A protein surface that mixes oily side chains with charged ones poses a chemical problem: a binder must cover the first kind without stranding the second away from water. Here that surface belongs to a bacteriophage protein from Burkholderia, possibly a single domain of it, and the binder is a nanobody.

Target sequence: MIDVFQTIGSRAFSAHLAKDGMVTLMEQRHEVDRVTLATAYAALVEASEQEADLRDATVEGMMRALIQGYARSH

Starting nanobody: QVQLVESGGGLVQAGASLRLSCAASGSSLDGDYVVMGWYRQAPGKQRELVAAILLANDRLNYADSVKGRFTISRDRAKNMVYLQMNSLKPEDTAVYYCNFGKIEDYIIYPSWGQGTQVTVSS

Structure prediction before any mutation:
Amino acid sequence: MIDVFQTIGSRAFSAHLAKDGMVTLMEQRHEVDRVTLATAYAALVEASEQEADLRDATVEGMMRALIQGYARSH
Amino acid sequence: QVQLVESGGGLVQAGASLRLSCAASGSSLDGDYVVMGWYRQAPGKQRELVAAILLANDRLNYADSVKGRFTISRDRAKNMVYLQMNSLKPEDTAVYYCNFGKIEDYIIYPSWGQGTQVTVSS
Repeated sequence: MIDVFQTIGSRAFSAHLAKDGMVTLMEQRHEVDRVTLATAYAALVEASEQEADLRDATVEGMMRALIQGYARSH
Repeated sequence: QVQLVESGGGLVQAGASLRLSCAASGSSLDGDYVVMGWYRQAPGKQRELVAAILLANDRLNYADSVKGRFTISRDRAKNMVYLQMNSLKPEDTAVYYCNFGKIEDYIIYPSWGQGTQVTVSS
């Protein structure tokens, strides 16, 4: 499946999309959240104010939006 | 690629019900990672998720503000997605958009409907 890695400051994150549509969010190799694909996709949508911003959307971009939202709240 | 046609919006009083419909058509509605759902946007506010369904296994997701009042469902044979909205409140006033998102080869292919206005008067 798909793994995306991102560092925000000194915090290291990863996200993994499983075949069943669940996304596991990790920080420093510890699971910190598990969300549905719909939640991850919504993070991308909410990070974009316009449909044009989604035209080049990727799984990596979606996962980065999810990670950034999590990091902002925690 | 995917075309979405929404219907069912309108003006109602608080406590009423509405049912939104979204007809999807196109060549690529199947897949392991297809999400359909409803978003809403009130004037001056950001677009927010209301309800979504993962088409592969019917896994559902709801915003906390609508749990217990709204129900997303779908008709697999007709490629329709519905949003049943009960116990409507003035806070539910917004333009409601149907959205389709498909992941294929690491690319996300989104489609939006044109939106339908829901207005709930007190």

Numbering runs sequentially along each chain, without an antibody scheme. Every structure and every effect on binding described here comes from computation, not experiment. Each mutant is compared with the parent sequence, meaning the best design so far.

## Mutant 1: G101R

Q: Binder G101, in CDR3, only grazes target Y41. What does G101R do?

A: The predicted effect is strongly negative. The model finds no reliable pose, so new contacts cannot be read. A positive charge may be poorly suited to this largely nonpolar patch.

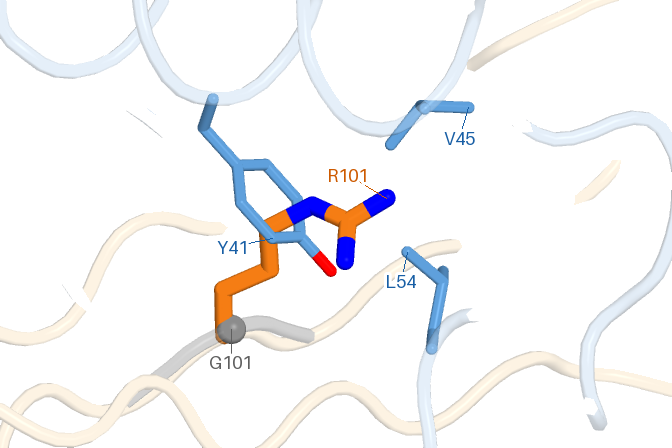
G101R is laid onto the parent's pose near target Y41, V45 and L54, with the old side chain gray, the new one orange and target residues blue. Only one of the repeated predictions is pictured each time, with dashes for its possible hydrogen bonds; the text follows the consensus of the predictions, so the two can differ.

## Mutant 2: L54F

Q: In CDR2, binder L54 lightly brushes target D20, G21 and L37. How does L54F fare?

A: Predicted binding is essentially unchanged. The ring packs against target G21 and L37, but binder Y33 loses its hold on target L17 and A18, so gains and losses may cancel.

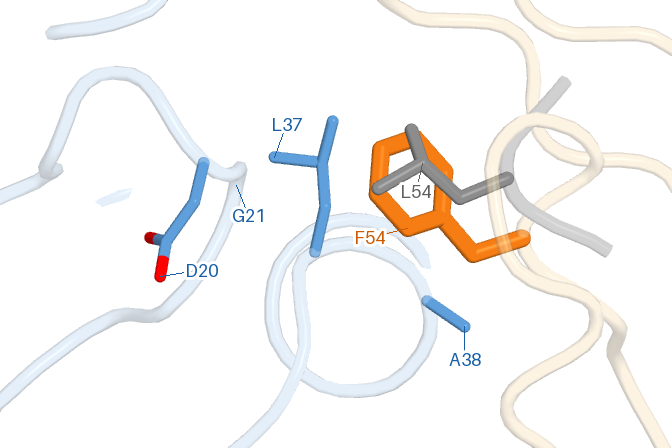
L54F is shown with target D20, G21, L37 and A38.

## Mutant 3: Y33H

Q: Binder Y33, in CDR1, lies against target L17, A18, K19 and L37 and hydrogen-bonds to the A18 backbone. What follows from Y33H?

A: The mutant is less likely to bind, by the model. Histidine keeps only the contact with target L37, probably because it lacks tyrosine's reach and broad ring.

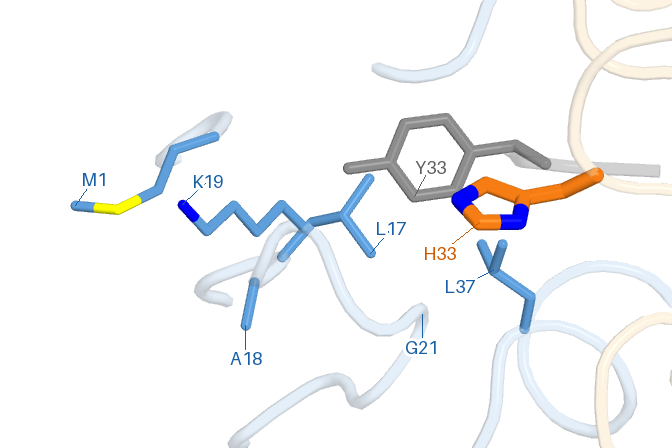
Y33H is shown with target L17, A18, K19 and L37.

## Mutant 4: S111D

Q: Binder S111, in CDR3, has no lasting contact with the target. Does S111D matter?

A: It is computed to be highly unfavorable. Aspartate makes no steady contact either, but the pose shifts, and binder Y33 and V35 both leave target L37. The cause is presumably indirect, perhaps a disturbed loop.

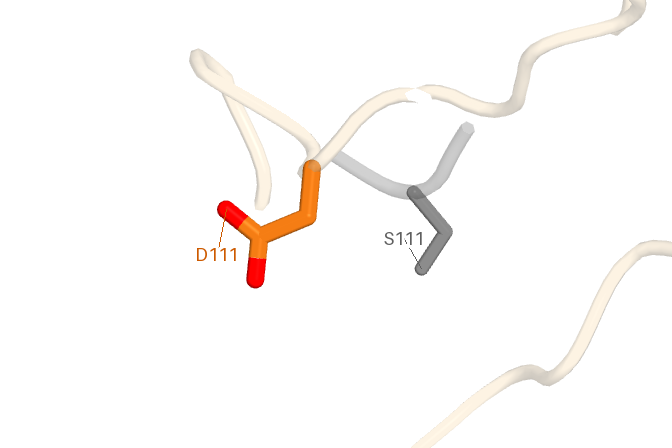
S111D is shown with the old binder laid onto the new pose and no target residue close enough to draw.

## Mutant 5: I103W

Q: CDR3 residue I103 rests on target L37 and V59. What is predicted for I103W?

A: Predicted binding is greatly reduced, and no dependable pose emerges. Tryptophan is also hydrophobic, so the likelier trouble is a shape that does not fit where isoleucine does.

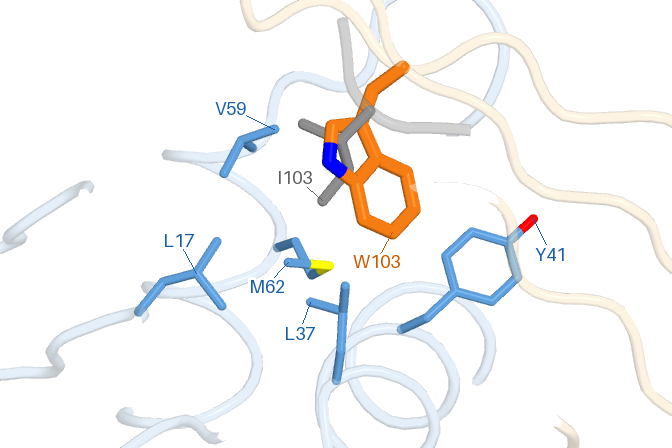
I103W is shown with target L17, L37, Y41, V59 and M62.

## Mutant 6: A56G

Q: Binder A56, in CDR2, makes no steady contact with the target. What does A56G bring?

A: Predicted binding is improved, and A56G joins the parent sequence. Glycine makes no steady contact either. Binder Y33 trades packing on target L17 and A18 for G21 and a hydrogen bond to the K19 backbone, while binder V35 reaches target Y41. Glycine's backbone freedom may let the loop settle, though the contacts do not establish this.

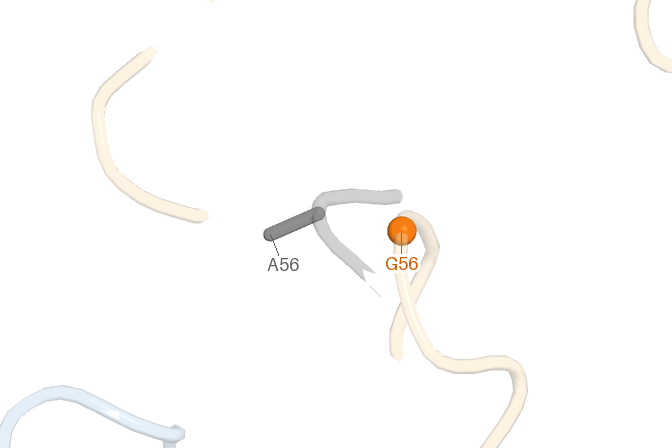
A56G is shown with no target residue close enough to draw.

## Mutant 7: Y33S

Q: Binder Y33 now hydrogen-bonds to the backbone of target A18 and K19 and packs against K19, G21 and L37. What happens with Y33S?

A: The model makes binding far less likely. Serine has no lasting target contact. It retains a hydroxyl, but apparently one too close to its own backbone to span the gap.

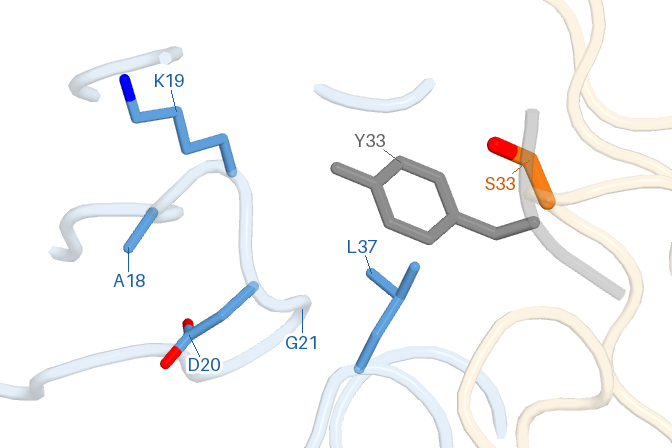
Y33S is shown with target A18, K19, G21 and L37.

## Mutant 8: P110E

Q: Binder P110, in CDR3, sits against target L54. How does P110E compare?

A: The edit is computed to be very unfavorable. Glutamate hydrogen-bonds to target Y41 but gives up the packing on L54. That bond probably cannot repay the cost of placing a charge beside nonpolar residues and losing proline's rigidity.

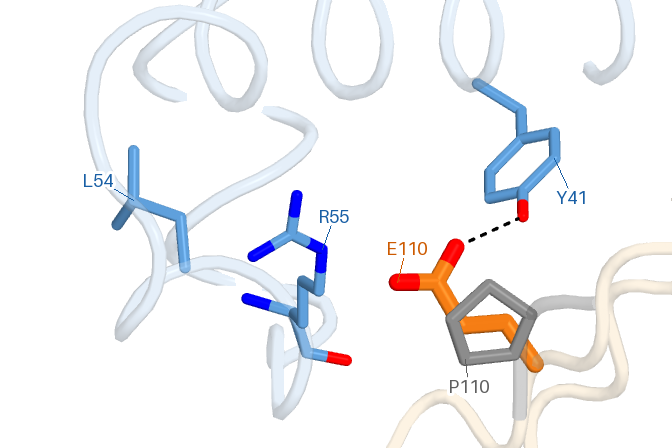
P110E is shown with target Y41, L54 and R55.

## Mutant 9: Y33D

Q: Y33D puts an acid in place of the binder tyrosine that touches target A18, K19, G21 and L37. What results?

A: The predicted effect is sharply negative. Aspartate holds no steady contact, even with target K19 nearby. As with histidine and serine, a shorter, more polar side chain seems unable to cover this patch.

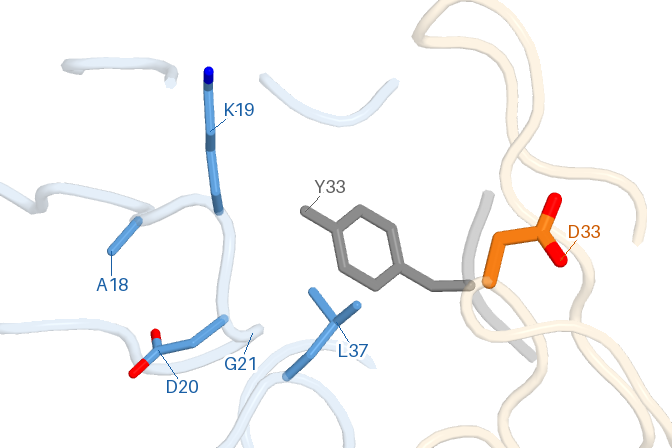
Y33D is shown with target A18, K19, D20, G21 and L37.

## Mutant 10: I107H

Q: CDR3 residue I107 just skims target A57 and T58. What is the effect of I107H?

A: The computed effect is about neutral. Histidine skims the same residues and target V59, which suggests that this side chain contributes little to the interface.

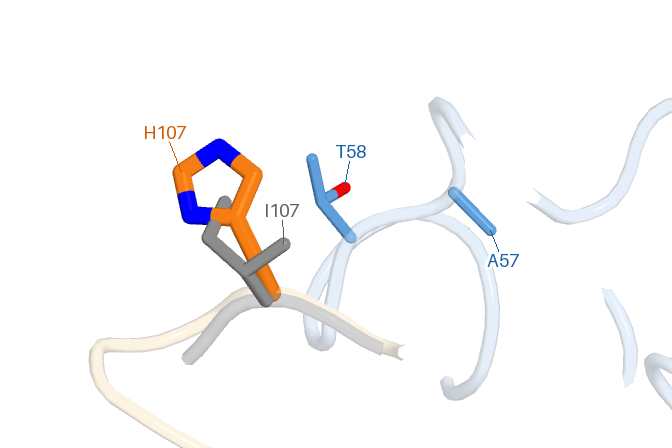
I107H is shown with target A57 and T58.

## Mutant 11: I108V

Q: Binder I108, in CDR3, nestles against target Y41, L44, A57, T58 and M62, and its backbone hydrogen-bonds to that of A57. What does I108V do?

A: Predicted binding stays about level. Valine loses target L44 but keeps the other contacts and the backbone bond, which appear sufficient.

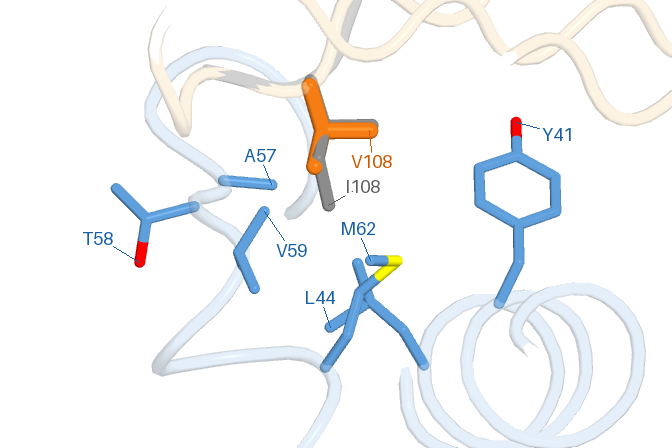
I108V is shown with target Y41, L44, A57, T58 and M62.

## Mutant 12: I103L

Q: In the current parent, binder I103 packs against target L37 and M62. How does its isomer fare in I103L?

A: Predicted binding is much reduced. Leucine keeps both contacts and adds target V59, so its own packing does not explain the drop. Binder Y33, however, loses its bond to target A18, and binder Y106 its packing on V59. Together with I103W, this suggests that isoleucine's particular shape matters.

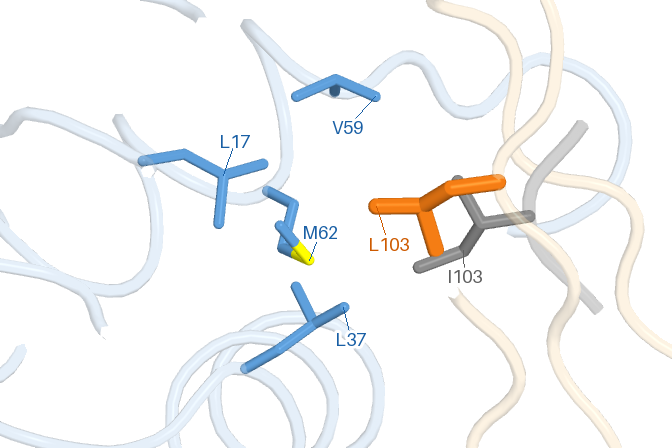
I103L is shown with target L37, V59 and M62.

## Mutant 13: G101F

Q: Binder G101 still makes only glancing contact with target Y41. What comes of G101F?

A: The predicted effect is positive, and G101F joins A56G in the parent sequence. The ring packs against target L37 and Y41, and binder Y33 regains target L17 and A18. Phenylalanine likely fills an empty nonpolar space, which points to arginine's charge or shape, more than bulk alone, as the earlier problem.

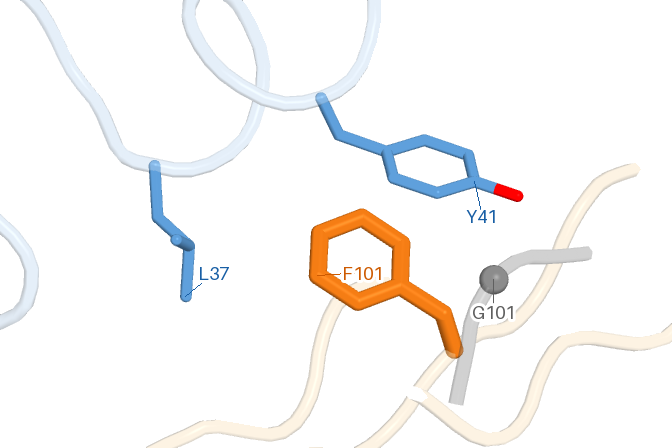
G101F is shown with target L37 and Y41.

## Mutant 14: L54F

Q: With A56G and G101F in place, binder L54 packs against target G21. What does L54F do in this setting?

A: By the model, the mutant is about as likely to bind as its parent. The ring extends the contact to target D20 and L37, but this extra coverage seems to add little.

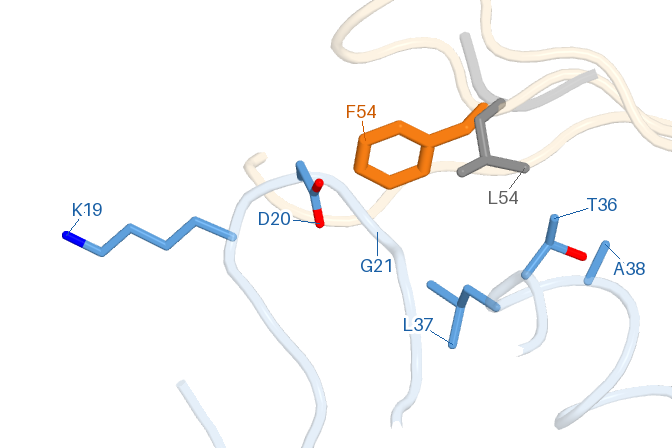
L54F is shown with target D20, G21 and L37.

## Mutant 15: I108V

Q: Binder I108 now touches target Y41, A57, T58, V59 and M62 and keeps its backbone bond to A57. How does I108V fare here?

A: Predicted binding is practically unchanged. Valine lets go of target V59 and M62 but preserves the rest. New contacts, from binder F101 to target A38 and binder W112 to target Y41, may compensate.

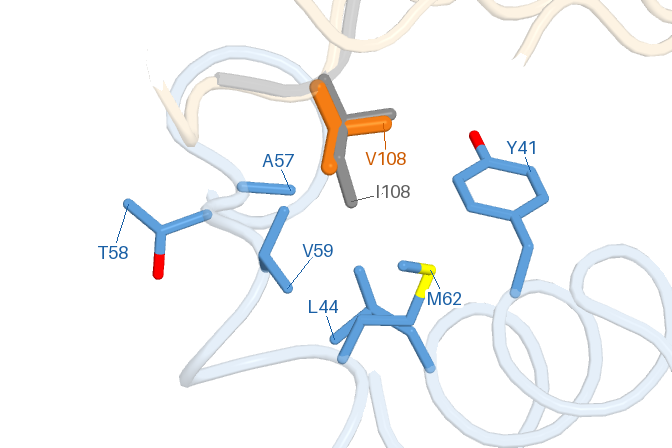
I108V is shown with target Y41, A57, T58, V59 and M62.

## Mutant 16: V35R

Q: Binder V35, in CDR1, lies on target L37 and A38. What is expected of V35R?

A: It is computed to be severely unfavorable, leaving no trustworthy pose. A long, charged side chain probably cannot fit against this nonpolar stretch of helix.

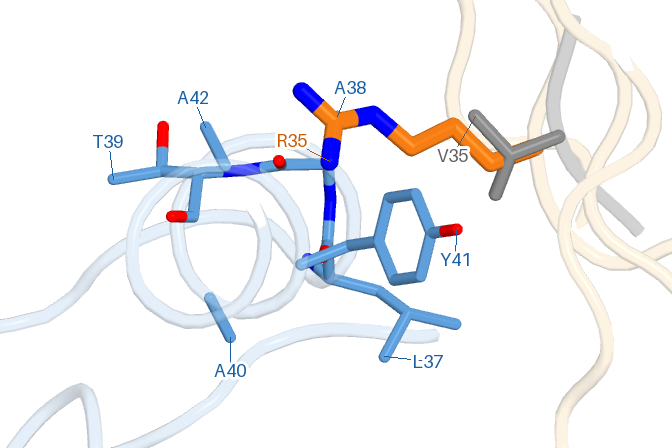
V35R is laid onto the parent's pose near target L37, A38, Y41 and A42.

## Mutant 17: A52V

Q: CDR2 residue A52 is in faint contact with target A38. What does A52V change?

A: Predicted binding is reduced. Valine does pack against target A38, but binder R59 loses its salt bridge to target D20. The added bulk may nudge CDR2 out of position.

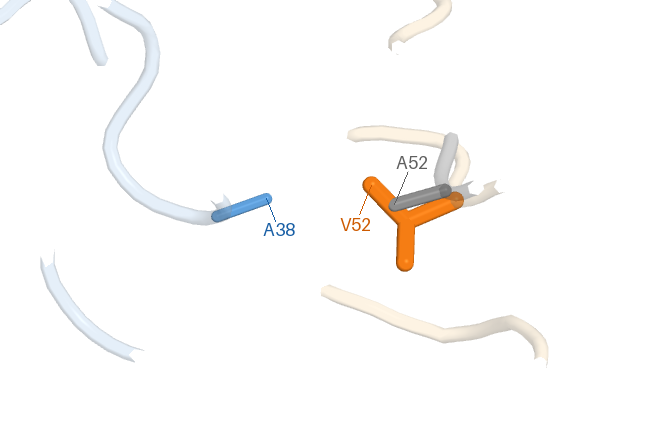
A52V is shown with target A38.

## Mutant 18: N57S

Q: Binder N57, in CDR2, hydrogen-bonds to the backbone of target D20. What follows from N57S?

A: The predicted effect is negligible. Serine loses the bond and only brushes target D20, while binder L54 gains packing on target T36. The bond seems dispensable, perhaps because water can replace it.

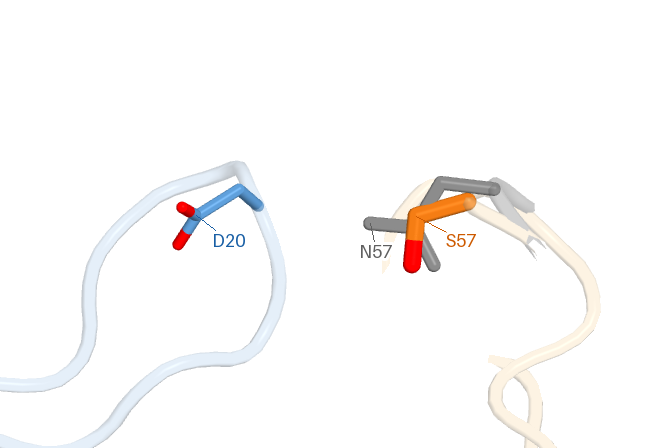
N57S is shown with target D20.

## Mutant 19: Y106F

Q: Binder Y106, in CDR3, leans on target I2 and forms a backbone-to-backbone hydrogen bond with target V59. How does Y106F compare?

A: Predicted binding is essentially unchanged. Phenylalanine keeps both interactions, so the hydroxyl appears unnecessary.

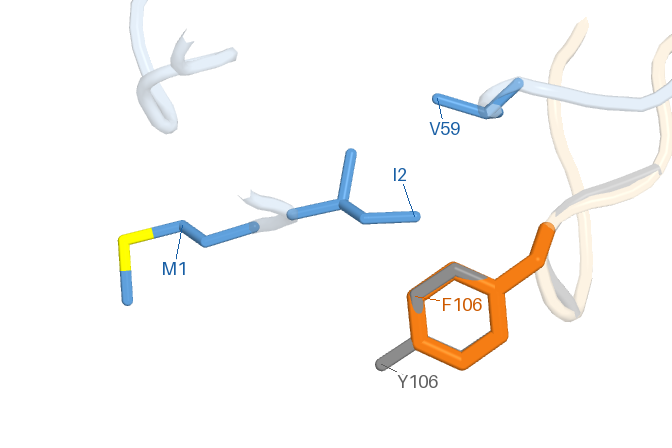
Y106F is shown with target M1, I2 and V59.

## What this target wants

The best design overall carries only A56G and G101F. Its modelled interface is confident, and its predicted binding is greatly improved over the start.

Final nanobody: QVQLVESGGGLVQAGASLRLSCAASGSSLDGDYVVMGWYRQAPGKQRELVAAILLGNDRLNYADSVKGRFTISRDRAKNMVYLQMNSLKPEDTAVYYCNFFKIEDYIIYPSWGQGTQVTVSS

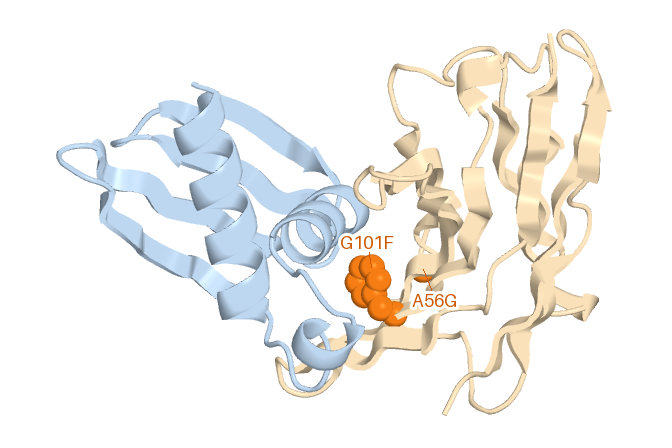
The final complex is shown with the target pale blue, the binder pale orange and side chains that differ from the start as orange spheres.

The predictions favor close nonpolar packing around target L37, A38, Y41 and V59. On the binder, that means phenylalanine at 101, valine at 35, isoleucine specifically at 103, and isoleucine or valine at 108. Position 33 calls for tyrosine, which both packs and reaches the backbone of target A18. Position 106 accepts tyrosine or phenylalanine, and the backbone at 106 and 108 pairs with target V59 and A57.

In CDR2, the model prefers glycine at 56 and alanine at 52, with binder R59 bridging to target D20. Binder positions 54, 57 and 107 tolerate the replacements tried. Framework residues Y39, L49 and W112 cover the target helix around A42 and V45, though no edit tests them.

The predictions argue against arginine at binder 35 or 101, acids at 110 or 111, shorter polar residues at 33, leucine or tryptophan at 103, and added bulk at 52. A new contact is favored only when the surrounding interface can accommodate it.